The target was a DUF4268 domain-containing protein from Bacteroidota.

Target sequence: MYGKAEAAQLRQAFWTTFGQYMAPVPSAEGETINWINYRTGLKHVQLRMRTEGRRATIGLELVHPDADIRALHFEQLQALSNMLPPVPGQSWDWQPDAEENGQPMSRVQQQLDGVSPLNREDWPALISFFKPRLLALDEFWSQARYPLEDLM

Starting minibinder sequence: MSKKFIEVTAKFKGESKTFKIPLEDIDDLEKIKINNKEYTQKLLFVKIQDVEIPALLYVDEEEKKVAKVLYVGINLKPGEKLEVKAKLIEE

Backbone model:
């Protein structure tokens, strides 16, 4: 069991290490980008990699405070779902109504259970989970961003 | 016949510590190409004093060398310097 400060340091070390791992990988548009602080370029649209307890998630999240606008944007993204590359062994979960720490949202995500950055033995599994899904979401966004931007 | 190891040397606060880890004990993460050259990415952990060090290695298995070492120091205070090097050795 880790103290609060120790756990925070270990989580930060994981994300720094993952950032180093991803640094040589170009985006779908061939650019060098900050994978850990991914910028979608659109307000209320974010890409988030999360770890909490013994679960890891990665997804594209729509966080517009107006639920009707959020639903419209989600419908547009879901209409483009054929552009989201599959990742072997798991389907993308399209959630029109979701919540994260009390914040309502719509999202498309995948999750991995039974892993934590507080367990060093889980780090390879976490890295192998995040990288291909991050690349798939980036590829999707490289095309889907423009129709969504036009809607705004 | 020969056995391969990753030799990691960490230097911190006047101490130098060397770790010799059999290559077969280190799982590969992924193979990646950078400028048409293929590397195997490996992750290992070592510790010197109270500083734990996750280290990401890029290994050129064709040339049998560690081309790059990237690392983080857990419990490293601001201003403290940590140096880590790694090489592939055969015995």
């Amino acid at each position: 069991m880790y103290g609060k400060a120790e756990a925070a340091q270990l989580r930060q070390a994981f994300w720094t290490t993952f950032g180093q791992y991803m640094a040589p990988v170009p985006s779908a548009e061939g650019e060098t980008i900050n994978w850990i602080n991914y910028r979608t370029g659109l307000k209320h649209v974010q890409l988030r990699m999360r770890t909490e307890g013994r679960r890891a998630t990665i997804g594209l999240e729509l966080v517009h405070p107006d639920a009707d606008i959020r639903a419209l944007h989600f419908e547009q993204l879901q209409a483009l779902s054929n552009m989201l590359p599959p990742v072997p062994g798991q389907s993308w979960d399209w959630q029109p109504d979701a919540e994260e720490n009390g914040q309502p949202m719509s999202r498309v995500q995948q999750q991995l259970d039974g892993v934590s950055p507080l367990n060093r033995e889980d780090w390879p599994a976490l890295i192998s989970f995040f990288k291909p899904r991050l690349l798939a979401l980036d590829e999707f966004w490289s095309q889907a961003r423009y129709p969504l931007e036009d809607l705004m | 016949m020969s056995k391969k190891f990753i030799e990691v040397t960490a230097k911190f606060k006047g101490e130098s510590k060397t770790f010799k880890i059999p290559l077969e004990d280190i799982d590969d993460l992924e193979k990646i190409k950078i400028n048409n050259k293929e590397y195997t990415q490996k992750l290992l952990f070592v510790k010197i004093q109270d500083v734990e060090i996750p280290a990401l290695l890029y290994v050129d298995e064709e040339e049998k060398k560690v081309a790059k070492v990237l690392y983080v120091g857990i419990n490293l205070k601001p201003g403290e310097k940590l140096e880590v090097k790694a090489k592939l050795i055969e015995e």

All structures and binding effects described here were computed, not measured.

## Step 1: F45I

Replacing the binder's F45 with isoleucine gave far lower predicted affinity than the starting design, which remained the running best. On strand 4, F45 had rested against the target's R120 and W123, whereas the variant could not be placed reliably on the target. A small, branched side chain probably could not substitute for the broad aromatic face.

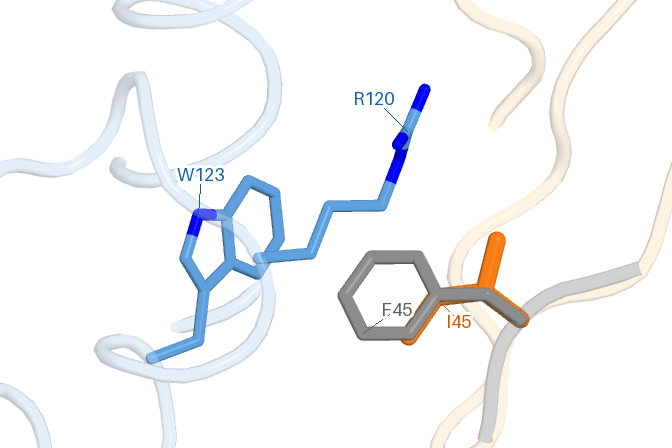
F45I laid onto the earlier design's pose, with the old side chain in gray, the new one in orange and target residues R120 and W123 in blue. Each close-up shows one of several predicted models, with close polar atoms joined by dashes; only those that persist from model to model count as bonds in the text.

## Step 2: Q41R

Much tighter binding was computed for Q41R, which became the running best. Glutamine on strand 4 had simply leaned on the target's Y21; arginine also hydrogen-bonded to its backbone and side chain, plausibly outweighing the like charge of nearby target K131. Elsewhere, binder N75 gained a backbone hydrogen bond with target Q9, while binder E30 lost its bond to Y21.

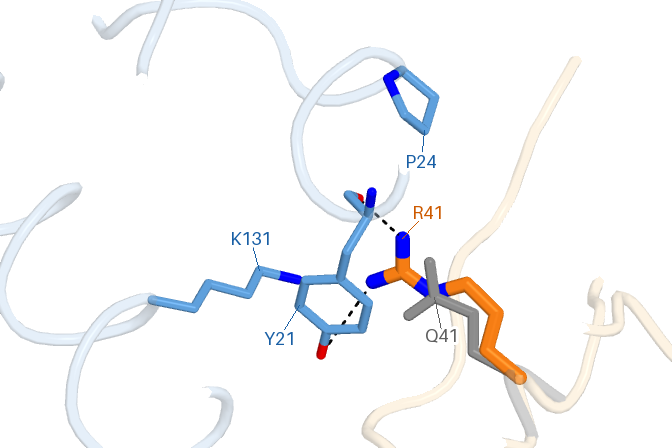
Q41R with target residues Y21, P24 and K131.

## Step 3: E30D

The E30D variant had higher predicted affinity than the running best, and the replacement was carried forward with Q41R. On strand 3, aspartate kept glutamate's salt bridge to target K131, and also packed against and hydrogen-bonded to target Y21. Binder R41 lost its bond to that side chain. The shorter acid seemed better placed to engage both target residues together.

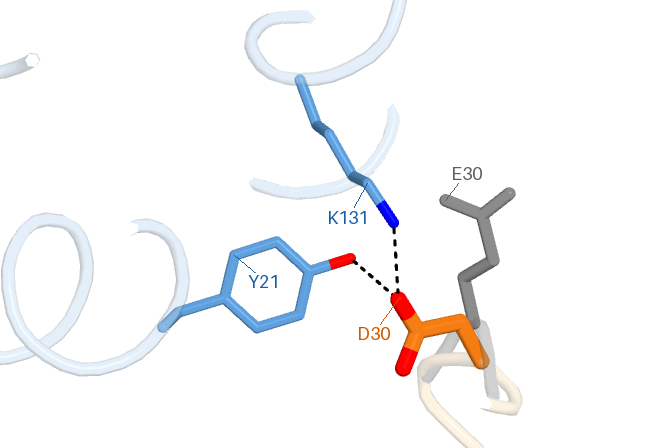
E30D beside the target's Y21 and K131.

## Step 4: R41Q

Restoring glutamine through R41Q undermined the modelled interaction, so arginine stayed. Both residues lay against target Y21 and hydrogen-bonded to its backbone, and the variant even gained contacts with target Q20 and P24 elsewhere. The contacts did not explain the decline, but it agreed with the earlier preference for arginine.

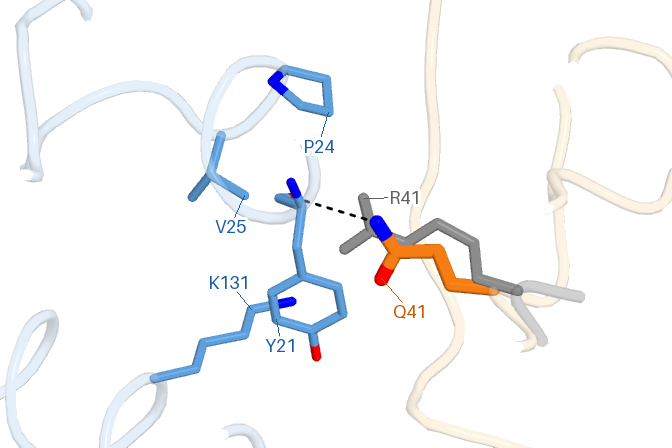
R41Q among target residues Y21, P24, V25 and K131.

## Step 5: Y71F

The predicted effect of Y71F on binding was about neutral, and the running best stood. Tyrosine on strand 6 had only grazed target Q20, while phenylalanine made a backbone hydrogen bond to it. That bond needed no particular side chain, and the tyrosine hydroxyl appeared dispensable.

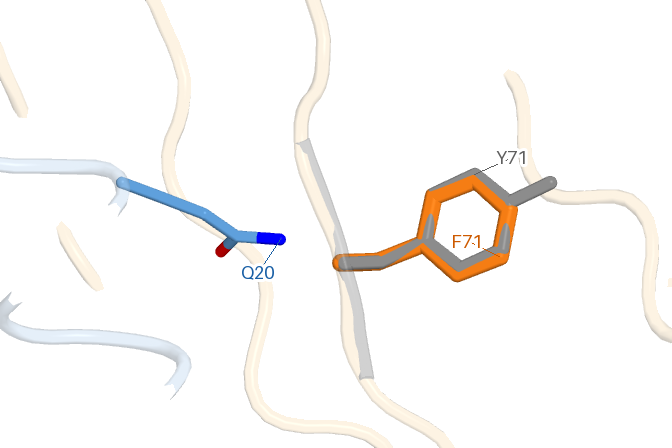
Y71F next to the target's Q20.

## Step 6: N75E

With N75E, predicted binding moved downward, and asparagine was retained. This loop position traded its backbone hydrogen bond with target Q9 for a marginal contact, and the neighbouring binder residue I74 came away from target L10. Glutamate may have unsettled the loop's fit against the helix.

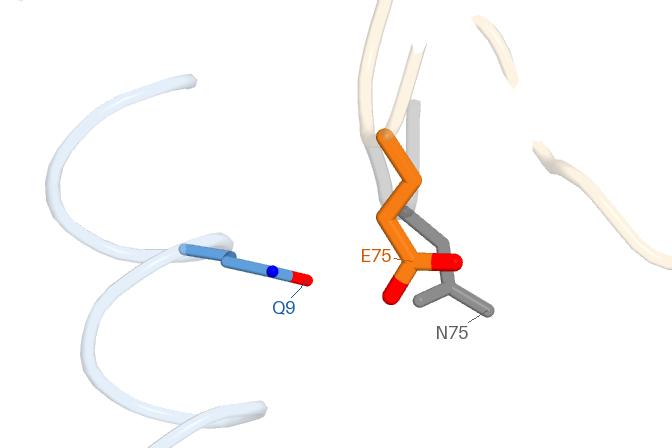
N75E with target residue Q9.

## Step 7: F45Y

The F45Y variant's computed affinity was lower than that of the running best, so it was dropped. Tyrosine still met target R120 and added a hydrogen bond to its backbone, but lost the packing against target W123. Binder L43 also parted from target P124. Accommodating the hydroxyl apparently cost more in nonpolar contact than the new bond returned.

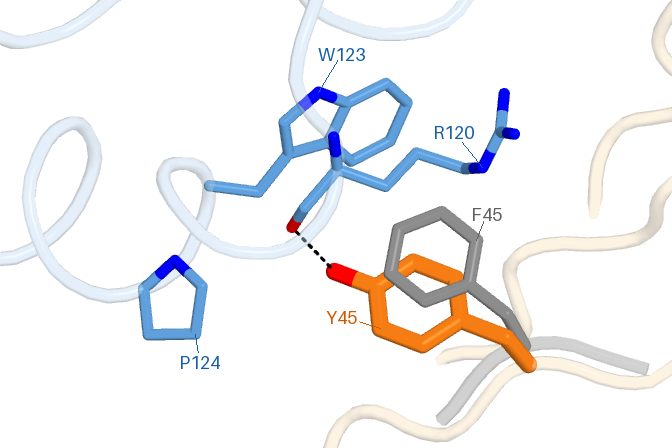
F45Y beside target residues R120, W123 and P124.

## Step 8: Y58W

Essentially unaltered binding was computed for Y58W, which was not adopted. Tyrosine on strand 5 had skimmed the target's Q20 and P24, and the larger tryptophan settled against P24. Aromatic rings often pair well with proline, but this contact seemed to add little.

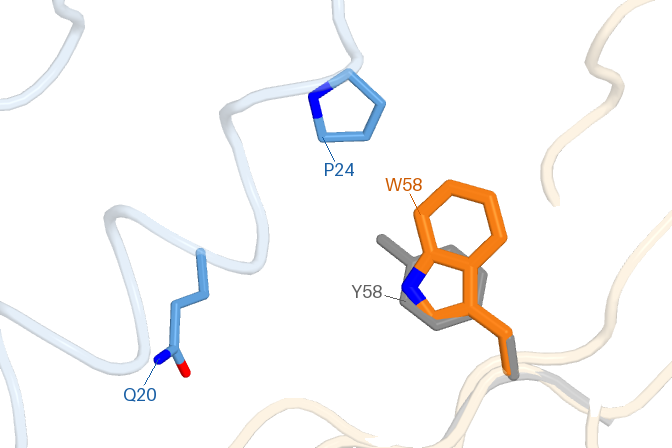
Y58W with the target's Q20 and P24.

## Step 9: L43F

The L43F variant was similar to the running best in predicted affinity, and leucine stayed. On strand 4, phenylalanine preserved leucine's contacts with target W123 and P124 and reached target T17. Binder L29 also met target I127, and binder Y71 made a backbone hydrogen bond with target Q20. The site appeared to accept a larger hydrophobic group without rewarding it.

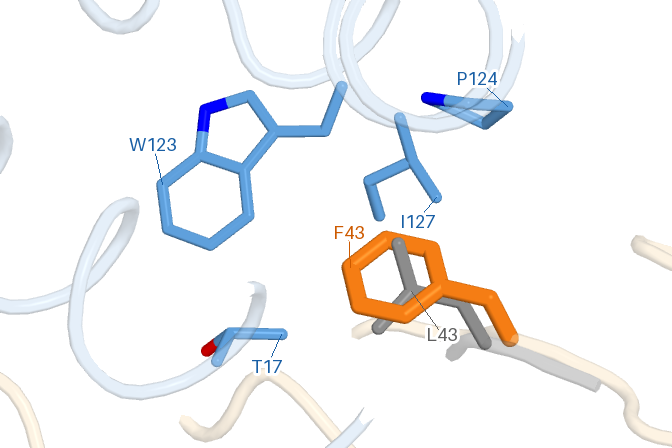
L43F among target residues T17, W123, P124 and I127.

## Step 10: F45L

F45L severely undermined the predicted interaction and was discarded. Phenylalanine's seat against target R120 and W123 gave way to a complex with no dependable arrangement. Since leucine fared as poorly as isoleucine, hydrophobicity alone seemed insufficient here, pointing to a need for a flat ring.

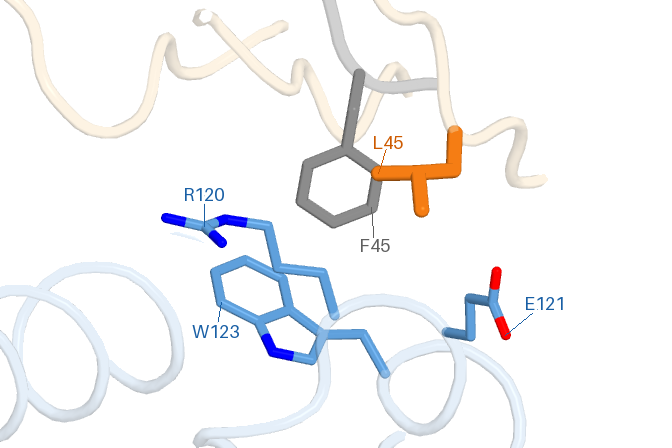
F45L with target residues R120, E121 and W123.

## Step 11: Y58Q

Y58Q had a roughly neutral effect on computed binding, leaving the running best in place. Where tyrosine had brushed target Q20 and P24, glutamine made no lasting contact. Removing the ring mattered as little as enlarging it, suggesting a peripheral position.

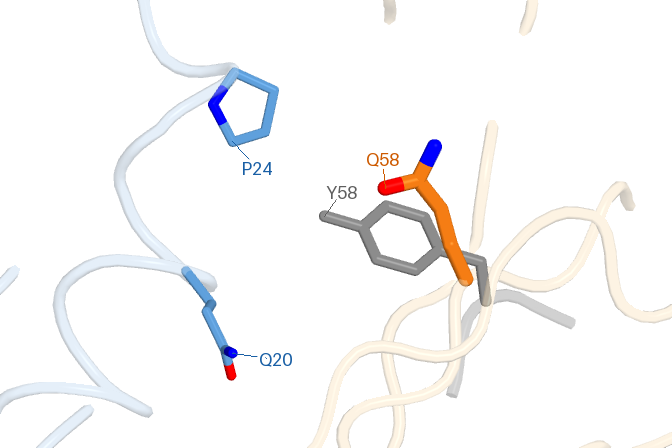
Y58Q and target residues Q20 and P24.

## Step 12: E52W

Predicted binding showed no clear shift with E52W, so glutamate was kept. On strand 5, it had both lain against target R120 and formed a salt bridge with it; tryptophan kept only the packing. Either the charge pair contributed little, or a ring against arginine compensated for its loss.

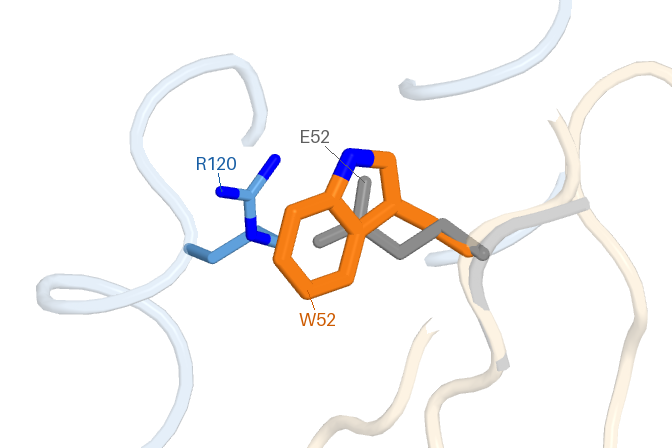
E52W beside the target's R120.

## Step 13: Y58E

The Y58E variant's expected affinity was about that of the running best, which it did not displace. Tyrosine's faint contact with target Q20 and P24 became a faint contact with P24 alone, while binder I34 came to rest on that proline. Even a negative charge was tolerated, presumably because it sat at the edge of the interface.

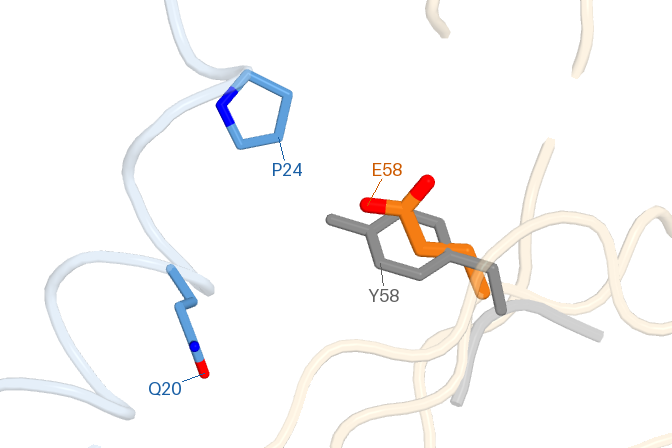
Y58E with the target's Q20 and P24.

## Step 14: D30G

Far weaker binding was computed for D30G, and aspartate remained. Glycine removed the side chain that had hydrogen-bonded to target Y21, packed against it and paired with target K131, and no trustworthy binding geometry emerged. Those interactions were probably important, although glycine might also have loosened the strand.

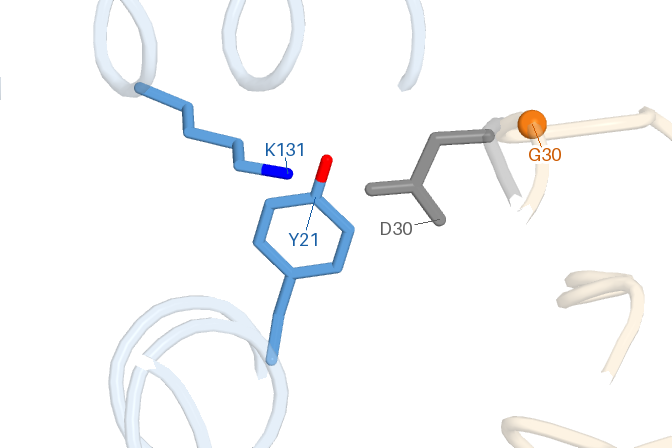
D30G laid onto the earlier design's pose, with target residues Y21 and K131.

## Step 15: N75L

In predicted affinity, the N75L variant roughly matched the running best and was not carried forward. Leucine exchanged the backbone hydrogen bond with target Q9 for packing against target Q9, L10 and A13. Elsewhere in the binder, E52 and I74 gained backbone hydrogen bonds and L29 gained packing, while V72 and I74 lost some. These changes may have cancelled out.

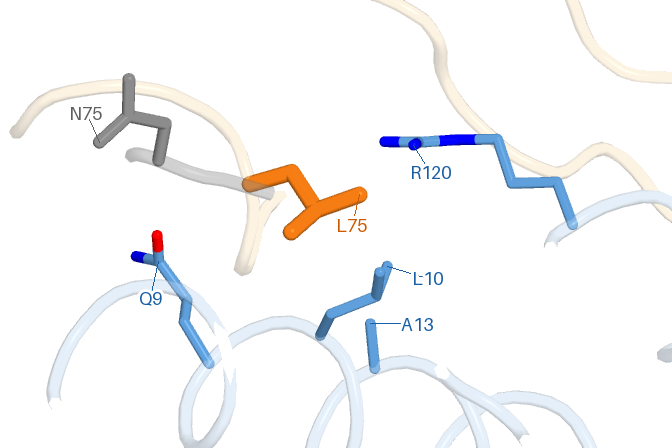
N75L with target residues Q9, L10, A13 and R120.

## Step 16: P54W

The modelled interaction was greatly undermined by P54W, so proline stayed. On strand 5, it had nestled against target W123, and tryptophan touched both W123 and target R120. The added contact did not account for the loss; the bulky ring may have crowded the site, or proline may have helped shape the strand.

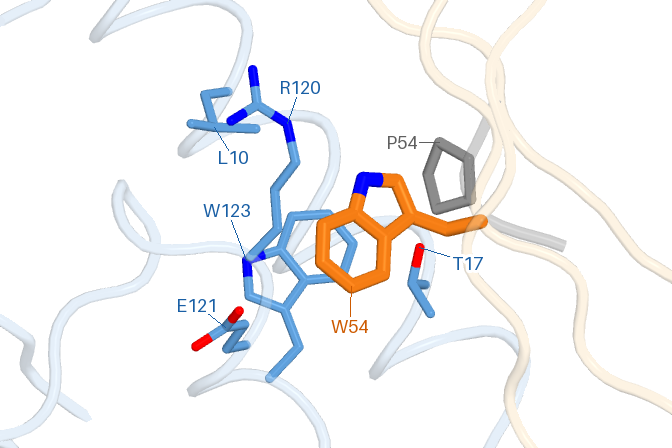
P54W among target residues L10, T17, R120, E121 and W123.

## Step 17: L43H

The predicted effect of L43H on binding was strongly negative, and leucine was retained. It had covered target W123 and P124, whereas the histidine variant found no convincing placement. Because the larger phenylalanine had been tolerated, polarity against this nonpolar patch was a likelier cause than size.

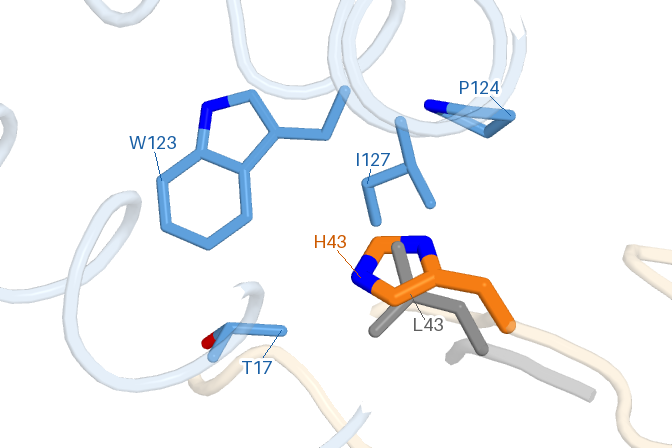
L43H with target residues T17, W123, P124 and I127.

## Step 18: F45W

With F45W, computed binding stayed about level, and the running best was unchanged. Like phenylalanine, tryptophan lay against target R120 and W123. Binder I34 gained contact with target P24, while binder E52 lost its packing against R120. This supported the inference that the position needed an aromatic ring able to stay on W123, which tyrosine had not done.

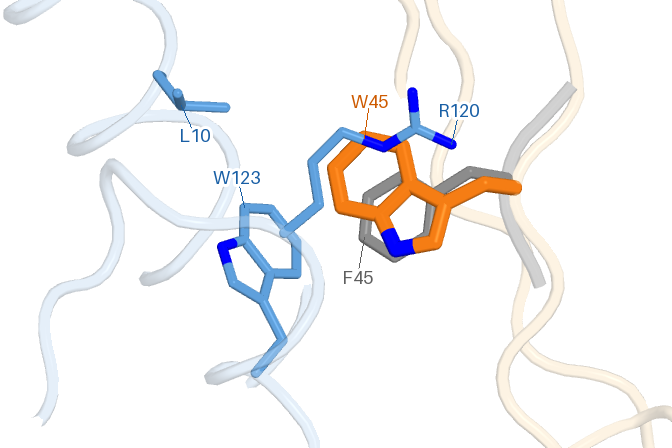
F45W beside target residues L10, R120 and W123.

## The resulting design and its lessons

The overall best was Q41R+E30D, predicted to bind far better than the starting design, with a confidently modelled interface.

Final sequence: MSKKFIEVTAKFKGESKTFKIPLEDIDDLDKIKINNKEYTRKLLFVKIQDVEIPALLYVDEEEKKVAKVLYVGINLKPGEKLEVKAKLIEE

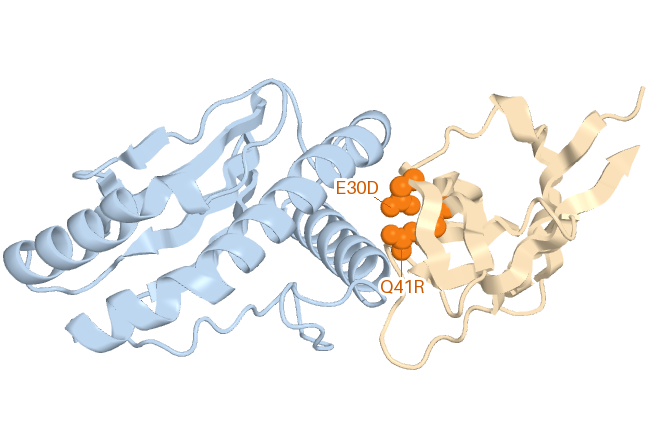
The whole final complex, with the target in pale blue, the binder in pale orange and the side chains changed by Q41R+E30D as orange spheres.

Around the target's Y21 and K131, the predictions favored well-placed polar groups: aspartate at binder position 30 to engage both, and arginine at 41 against Y21. Around the target's R120, W123 and P124, they favored close nonpolar packing: phenylalanine or tryptophan at binder position 45, leucine or phenylalanine at 43, and the compact proline at 54. Binder positions 52, 58 and 71 tolerated the replacements tried without benefiting, and 75 accepted asparagine or leucine.

The predictions argued most strongly against isoleucine or leucine at binder position 45, histidine at 43, tryptophan at 54 and glycine at 30, and also against tyrosine at 45, glutamine at 41 and glutamate at 75. Overall, they favored side chains matched in shape and polarity to these two target patches over ones that merely added contacts.